Mutating a nanobody against a Micromonospora acetyltransferase

The target was a predicted GNAT-superfamily acetyltransferase from Micromonospora, possibly a single domain of the protein. Its site lay near the C-terminal end of the sequence, where short helices and loops presented both hydrophobic and charged side chains. The binder was a 114-residue nanobody, numbered here sequentially rather than by an antibody scheme.

Target sequence: MSSEEQALVAEELIDSVERGRFELYRDGELVGWLYYTHLKPNRYALRHTEVESSHQHQGVAGAMVRRVFDEIRAREGTITAICPFVVEFLSRTTTYADLIDARHPGYSDRAAAESAQAKTGG

Starting nanobody: QVQLVESGGGLVQAGGSLRLSCAASGSISNILIMGWYRQAPGKQRELVAAITINGRTDYADSVKGRFTLSRDNAKNTVYLQMNSLKPEDTAVYYCNVFGNGNYWGQGTQVTVSS

Nothing was measured in a laboratory: every structure and outcome came from computation. Each variant was made from, and compared with, the best design so far, called the template. Its mutations, all in the nanobody, were kept only if it became the new template.

1. T52N changed a CDR2 threonine that grazed the target's Ala97 and Asp98. The result was a large predicted loss. The model could not place the variant with confidence, and such light contacts did not explain why.

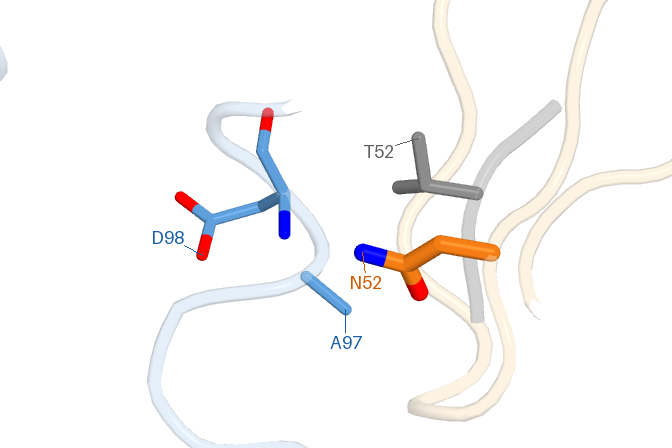
T52N near the target's Ala97 and Asp98, with the old side chain gray, the new one orange and target residues blue. Throughout, dashed lines are the polar contacts of just the one model drawn; the description keeps to bonds found in a majority of the models.

2. I33E replaced a CDR1 isoleucine that packed against the target's Ile100. This variant was predicted to bind far worse and had no reliable pose. Burying a carboxylate against a hydrophobic side chain was probably costly.

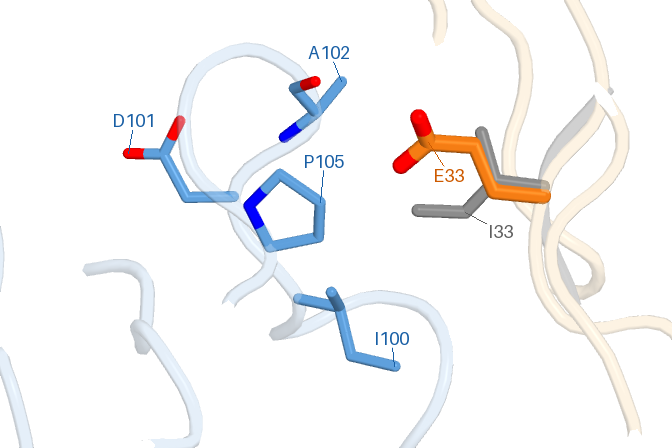
I33E, laid onto the template's pose, near the target's Ile100, Ala102 and Pro105.

3. L32I altered the neighboring leucine, which rested on the target's Ala97 and Ile100. By the model, it was much less likely to bind, and its placement was uncertain. Isoleucine branches closer to the backbone, which may have spoiled the fit.

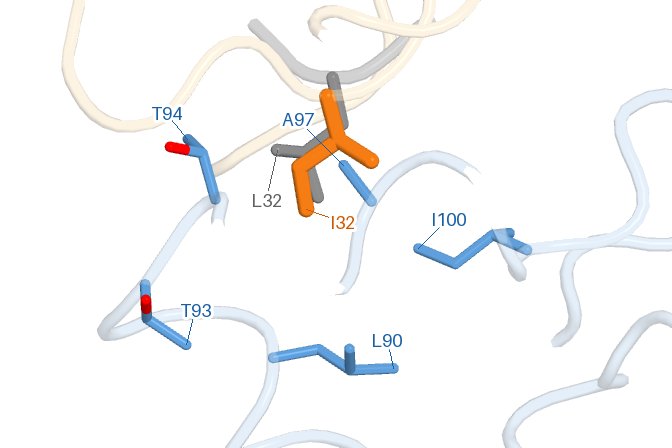
L32I near the target's Leu90, Ala97 and Ile100.

4. D58N and F98M came together. Asp58 in CDR2 sat near a like charge, the target's Asp101, while Phe98 in CDR3 lay against the target's Ile100, Pro105, Tyr107 and Ser108. A large predicted loss followed, with no dependable pose. Losing the broad ring may have outweighed any relief of repulsion, though neither mutation was tested alone.

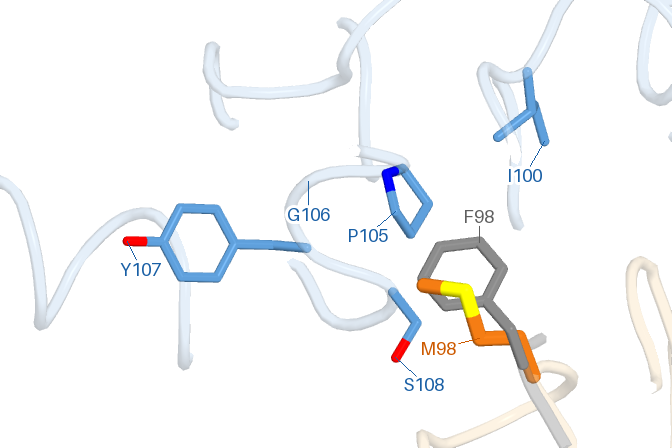
F98M, laid onto the template's pose, near the target's Ile100, Pro105 and Tyr107.

5. T52K, D58E and N102T changed the threonine near the target's Ala97 and Asp98, the aspartate near its Asp101, and a CDR3 asparagine whose backbone hydrogen-bonded to its Ser108. The combination was predicted to bind worse. Without a trustworthy pose, the cause could not be traced.

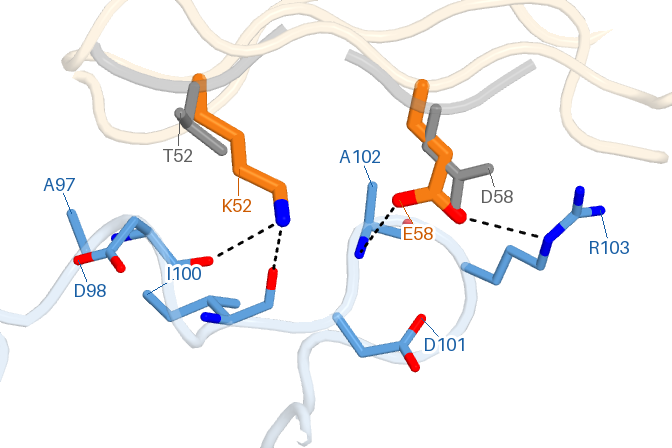
T52K and D58E near the target's Asp98, Asp101 and Arg103.

6. A50L enlarged a CDR2 alanine that just reached the target's Ala102. Binding became much less likely, by the model, and no clear pose emerged. There may have been too little room for leucine.

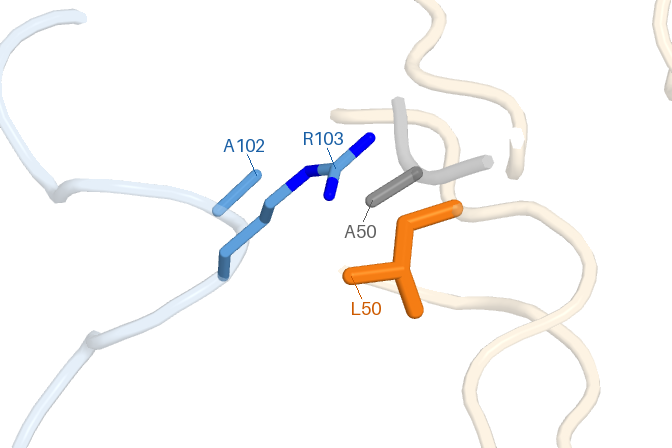
A50L near the target's Ala102 and Arg103.

7. L32R and N102T replaced the leucine on the target's Ala97 and Ile100 and the asparagine bonded to its Ser108. The pair gave a predicted gain and became the template. Arg32 still packed on the target's Ile100 and added a hydrogen bond to its Ser108 backbone, while the nanobody's positions 101 and 102 lost their backbone bonds to that serine. Arginine's long stem and polar tip plausibly suited this mixed surface, but the credit could not be divided.

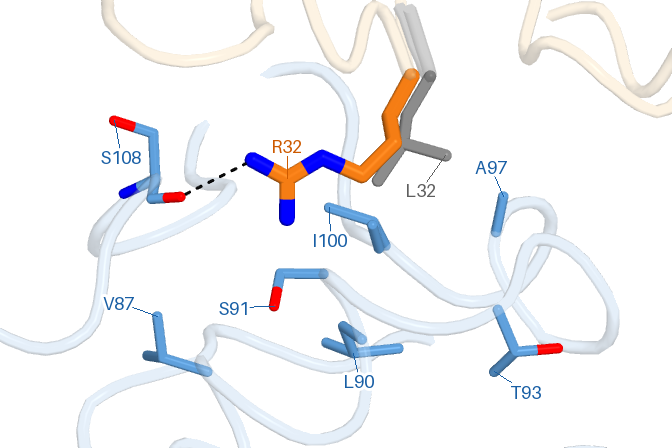
L32R near the target's Leu90, Ile100 and Ser108.

8. T52N, I53S and G99A were combined. In the template, Thr52 leaned on the target's Asp98, Ile53 on its Thr94, and Gly99 brushed its Ser108. The variant was predicted to bind worse. Asn52 bonded to the target's Asp98 backbone, but Ser53 made only faint contact, and the nanobody's Asn54 and Arg56 lost their hydrogen bonds to this stretch. A looser CDR2 grip may have outweighed new contacts elsewhere.

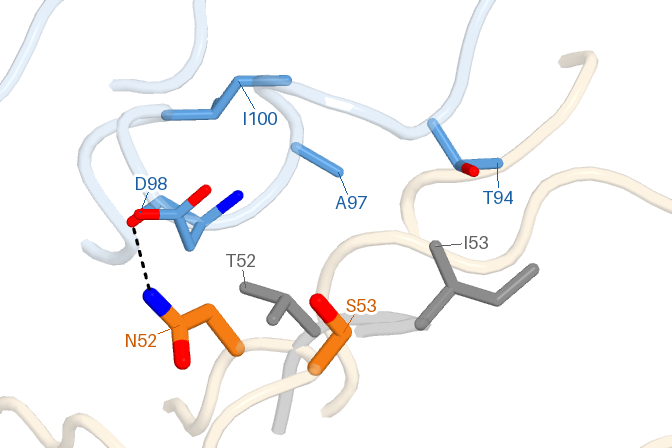
T52N and I53S near the target's Thr94, Ala97 and Asp98.

9. G101Y put a large ring in place of a CDR3 glycine that skimmed the target's Ser108. It brought a large predicted loss and no credible pose. The glycine's sparse contacts offered no explanation.

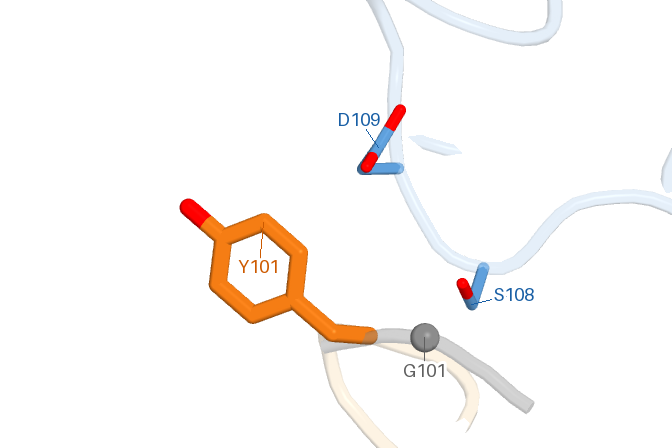
G101Y near the target's Ser108 and Asp109.

10. I53V and R56W changed the isoleucine on the target's Thr94 and an arginine hydrogen-bonded to its Asp98 backbone. The model found this variant much less likely to bind and could not position it reliably. Reduced packing, loss of the arginine's bond or tryptophan's bulk could each have contributed.

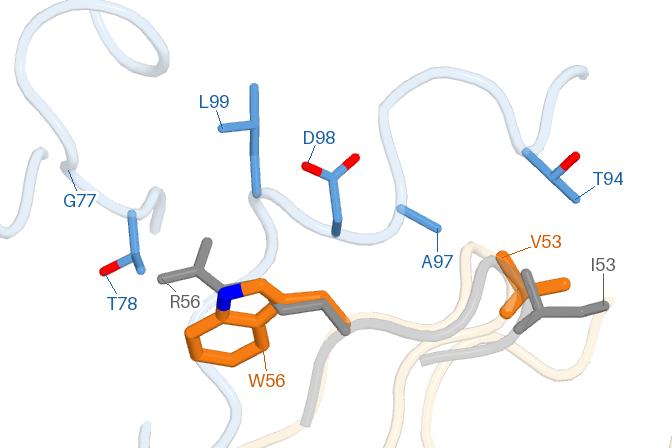
R56W and I53V, laid onto the template's pose, near the target's Thr94, Ala97 and Asp98.

11. I33L, T52N and G101Y altered residues that packed on the target's Ile100, packed on its Asp98 and grazed its Ser108, respectively. Together they were predicted to bind better and formed the next template. Leu33 spread across the target's Ile100, Ala102 and Pro105, Asn52 bonded to its Asp98 backbone, and Tyr101 made little contact. Arg32 switched its hydrogen bond from the target's Ser108 to its Leu90. T52N and G101Y had each brought large predicted losses alone, so context evidently mattered. Leucine's wider packing may have helped, although I33L was never isolated.

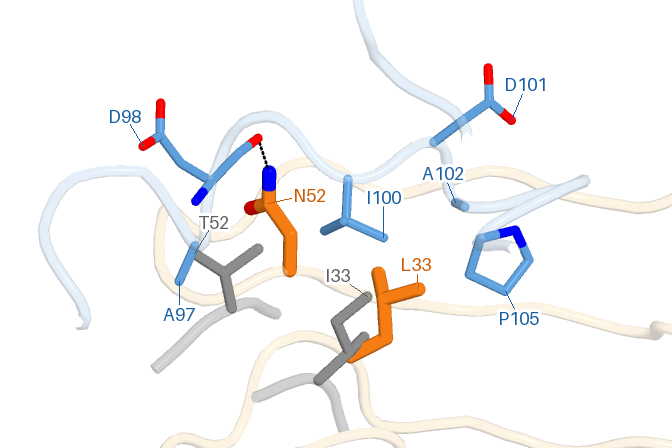
I33L and T52N near the target's Asp98, Ile100, Ala102 and Pro105.

12. L33I, D58N and F98A changed that leucine, an aspartate now salt-bridged to the target's Arg43 and Arg103, and the phenylalanine covering its Ile100 and Pro105 through Ser108. The predicted loss was large, and the pose was unresolved. Removing the ring probably left a gap, though the other mutations may have added to the cost.

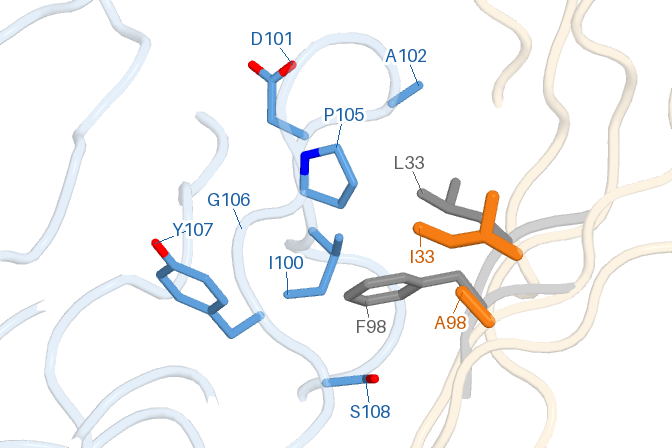
F98A and L33I, laid onto the template's pose, near the target's Ile100, Pro105 and Tyr107.

13. R32V and F98W replaced the arginine on the target's Leu90, Ala97 and Ile100 and the same phenylalanine. This pair was predicted to bind far worse, with no convincing placement. Valine lacked arginine's reach and hydrogen-bonding tip, and tryptophan may have been too large.

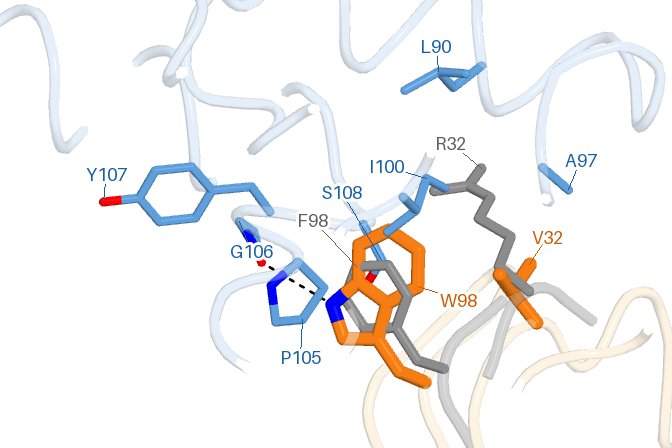
F98W and R32V near the target's Leu90, Ile100 and Pro105.

14. G99A added a methyl group to a CDR3 glycine that lightly touched the target's Ser108. It was more likely to bind, by the model, and became the template. Ala99 still made little contact, but Arg32 regained its bond to the target's Ser108 backbone, and the nanobody's Asn30 shifted its bond from the target's Leu90 to Ser91. Alanine may have acted indirectly by stiffening the loop.

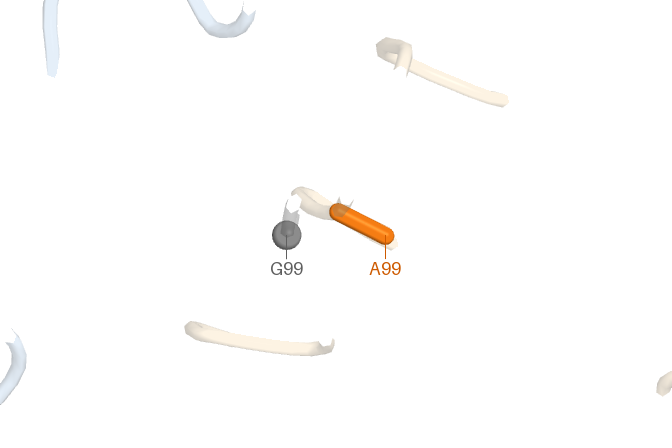
G99A, with no target residue close enough to be drawn.

15. F98Y, A99S and Y101G changed the ring on the target's Ile100 and Pro105 through Ser108, plus two residues at the fringe of its Ser108 and Asp109. The outcome was a large predicted loss without a firm pose. A buried hydroxyl or a more flexible CDR3 could have been responsible.

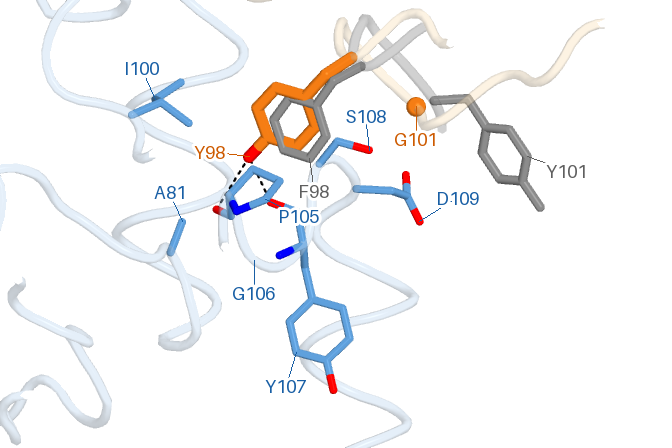
F98Y and Y101G near the target's Ile100, Pro105, Ser108 and Asp109.

16. L33F enlarged the leucine that now rested on the target's Ala102 and Pro105. The variant was predicted to bind far worse. Phe33 kept both contacts and reached the target's Ile100, yet Arg32 lost its bond to the target's Ser108, and Ile53 and Asp58 lost packing. Despite new framework contacts, the ring probably pushed its neighbors out of position.

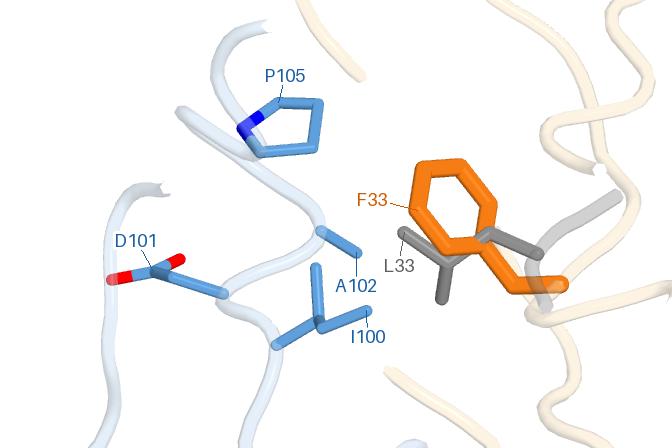
L33F near the target's Ile100, Ala102 and Pro105.

17. N30S, F98V and N100M replaced an asparagine bonded to the target's Ser91 backbone, the phenylalanine on its Ile100 and Pro105 through Ser108, and an asparagine brushing its Ser108 and Asp109. By the model, binding was much less likely, and the pose was uncertain. Losing the ring was again a plausible cause, though not an isolated one.

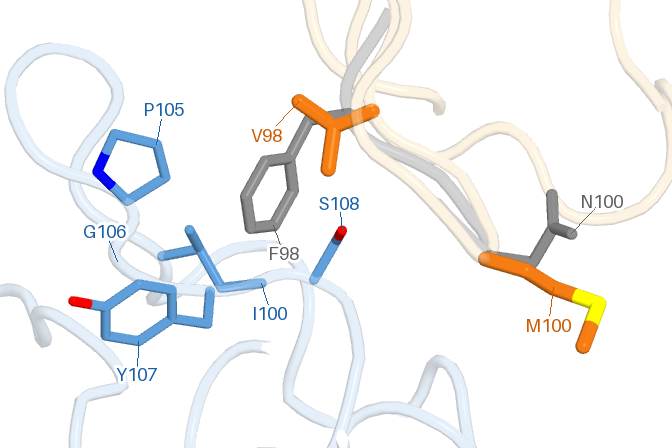
F98V and N100M, laid onto the template's pose, near the target's Ile100, Pro105 and Ser108.

18. D58T replaced the aspartate that packed on the target's Ala102 and formed a salt bridge with its Arg103. This gave a predicted gain and a new template. Thr58 packed against both residues, although that salt bridge and another from the nanobody's Asp61 to Arg103 disappeared. A small neutral side chain may have been cheaper to bury, particularly near the target's acidic Asp101.

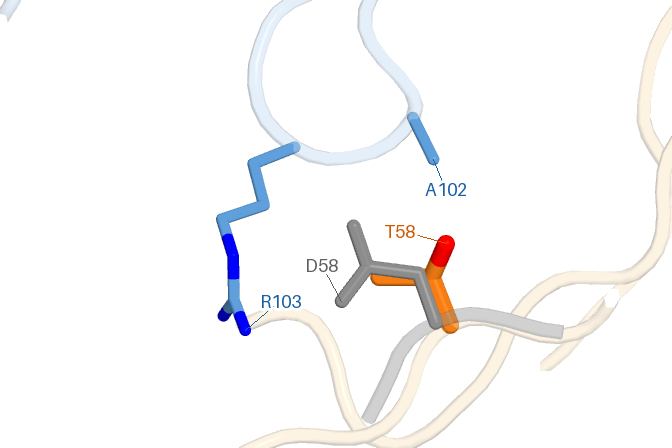
D58T near the target's Ala102 and Arg103.

The best design carried L32R, I33L, T52N, D58T, G99A, G101Y and N102T. It had a confidently modelled interface and was predicted to bind far better than the starting nanobody.

Final nanobody: QVQLVESGGGLVQAGGSLRLSCAASGSISNIRLMGWYRQAPGKQRELVAAININGRTTYADSVKGRFTLSRDNAKNTVYLQMNSLKPEDTAVYYCNVFANYTYWGQGTQVTVSS

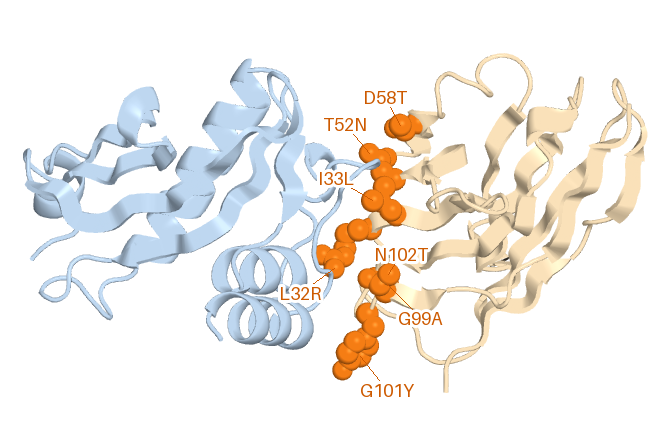
The final complex, with the target pale blue, the nanobody pale orange and the side chains that differ from the start as orange spheres.

Overall, the predictions favored well-fitted hydrophobic packing on the target's Ile100, Ala102 and Pro105, ringed by hydrogen bonds. The nanobody's Phe98 covered the most ground, and every variant replacing it was predicted to bind far worse, although each carried other mutations. Position 33 favored an aliphatic side chain, with leucine in the best design. Position 32 suited arginine, which packed on the target's Ala97 and Ile100 while bonding to its Leu90 and Ser108 backbones. At the edges, Asn30 bonded to the target's Ser91, Thr102 to its Ser108, and Tyr101 packed on its Asp109. Neutral threonine at position 58 was preferred to a salt-bridging aspartate, and alanine to glycine at 99.

The predictions argued against glutamate or phenylalanine at position 33, side chains branched near the backbone at 32, and leucine's bulk at 50. They also cautioned against judging Asn52 or Tyr101 apart from the residues around them.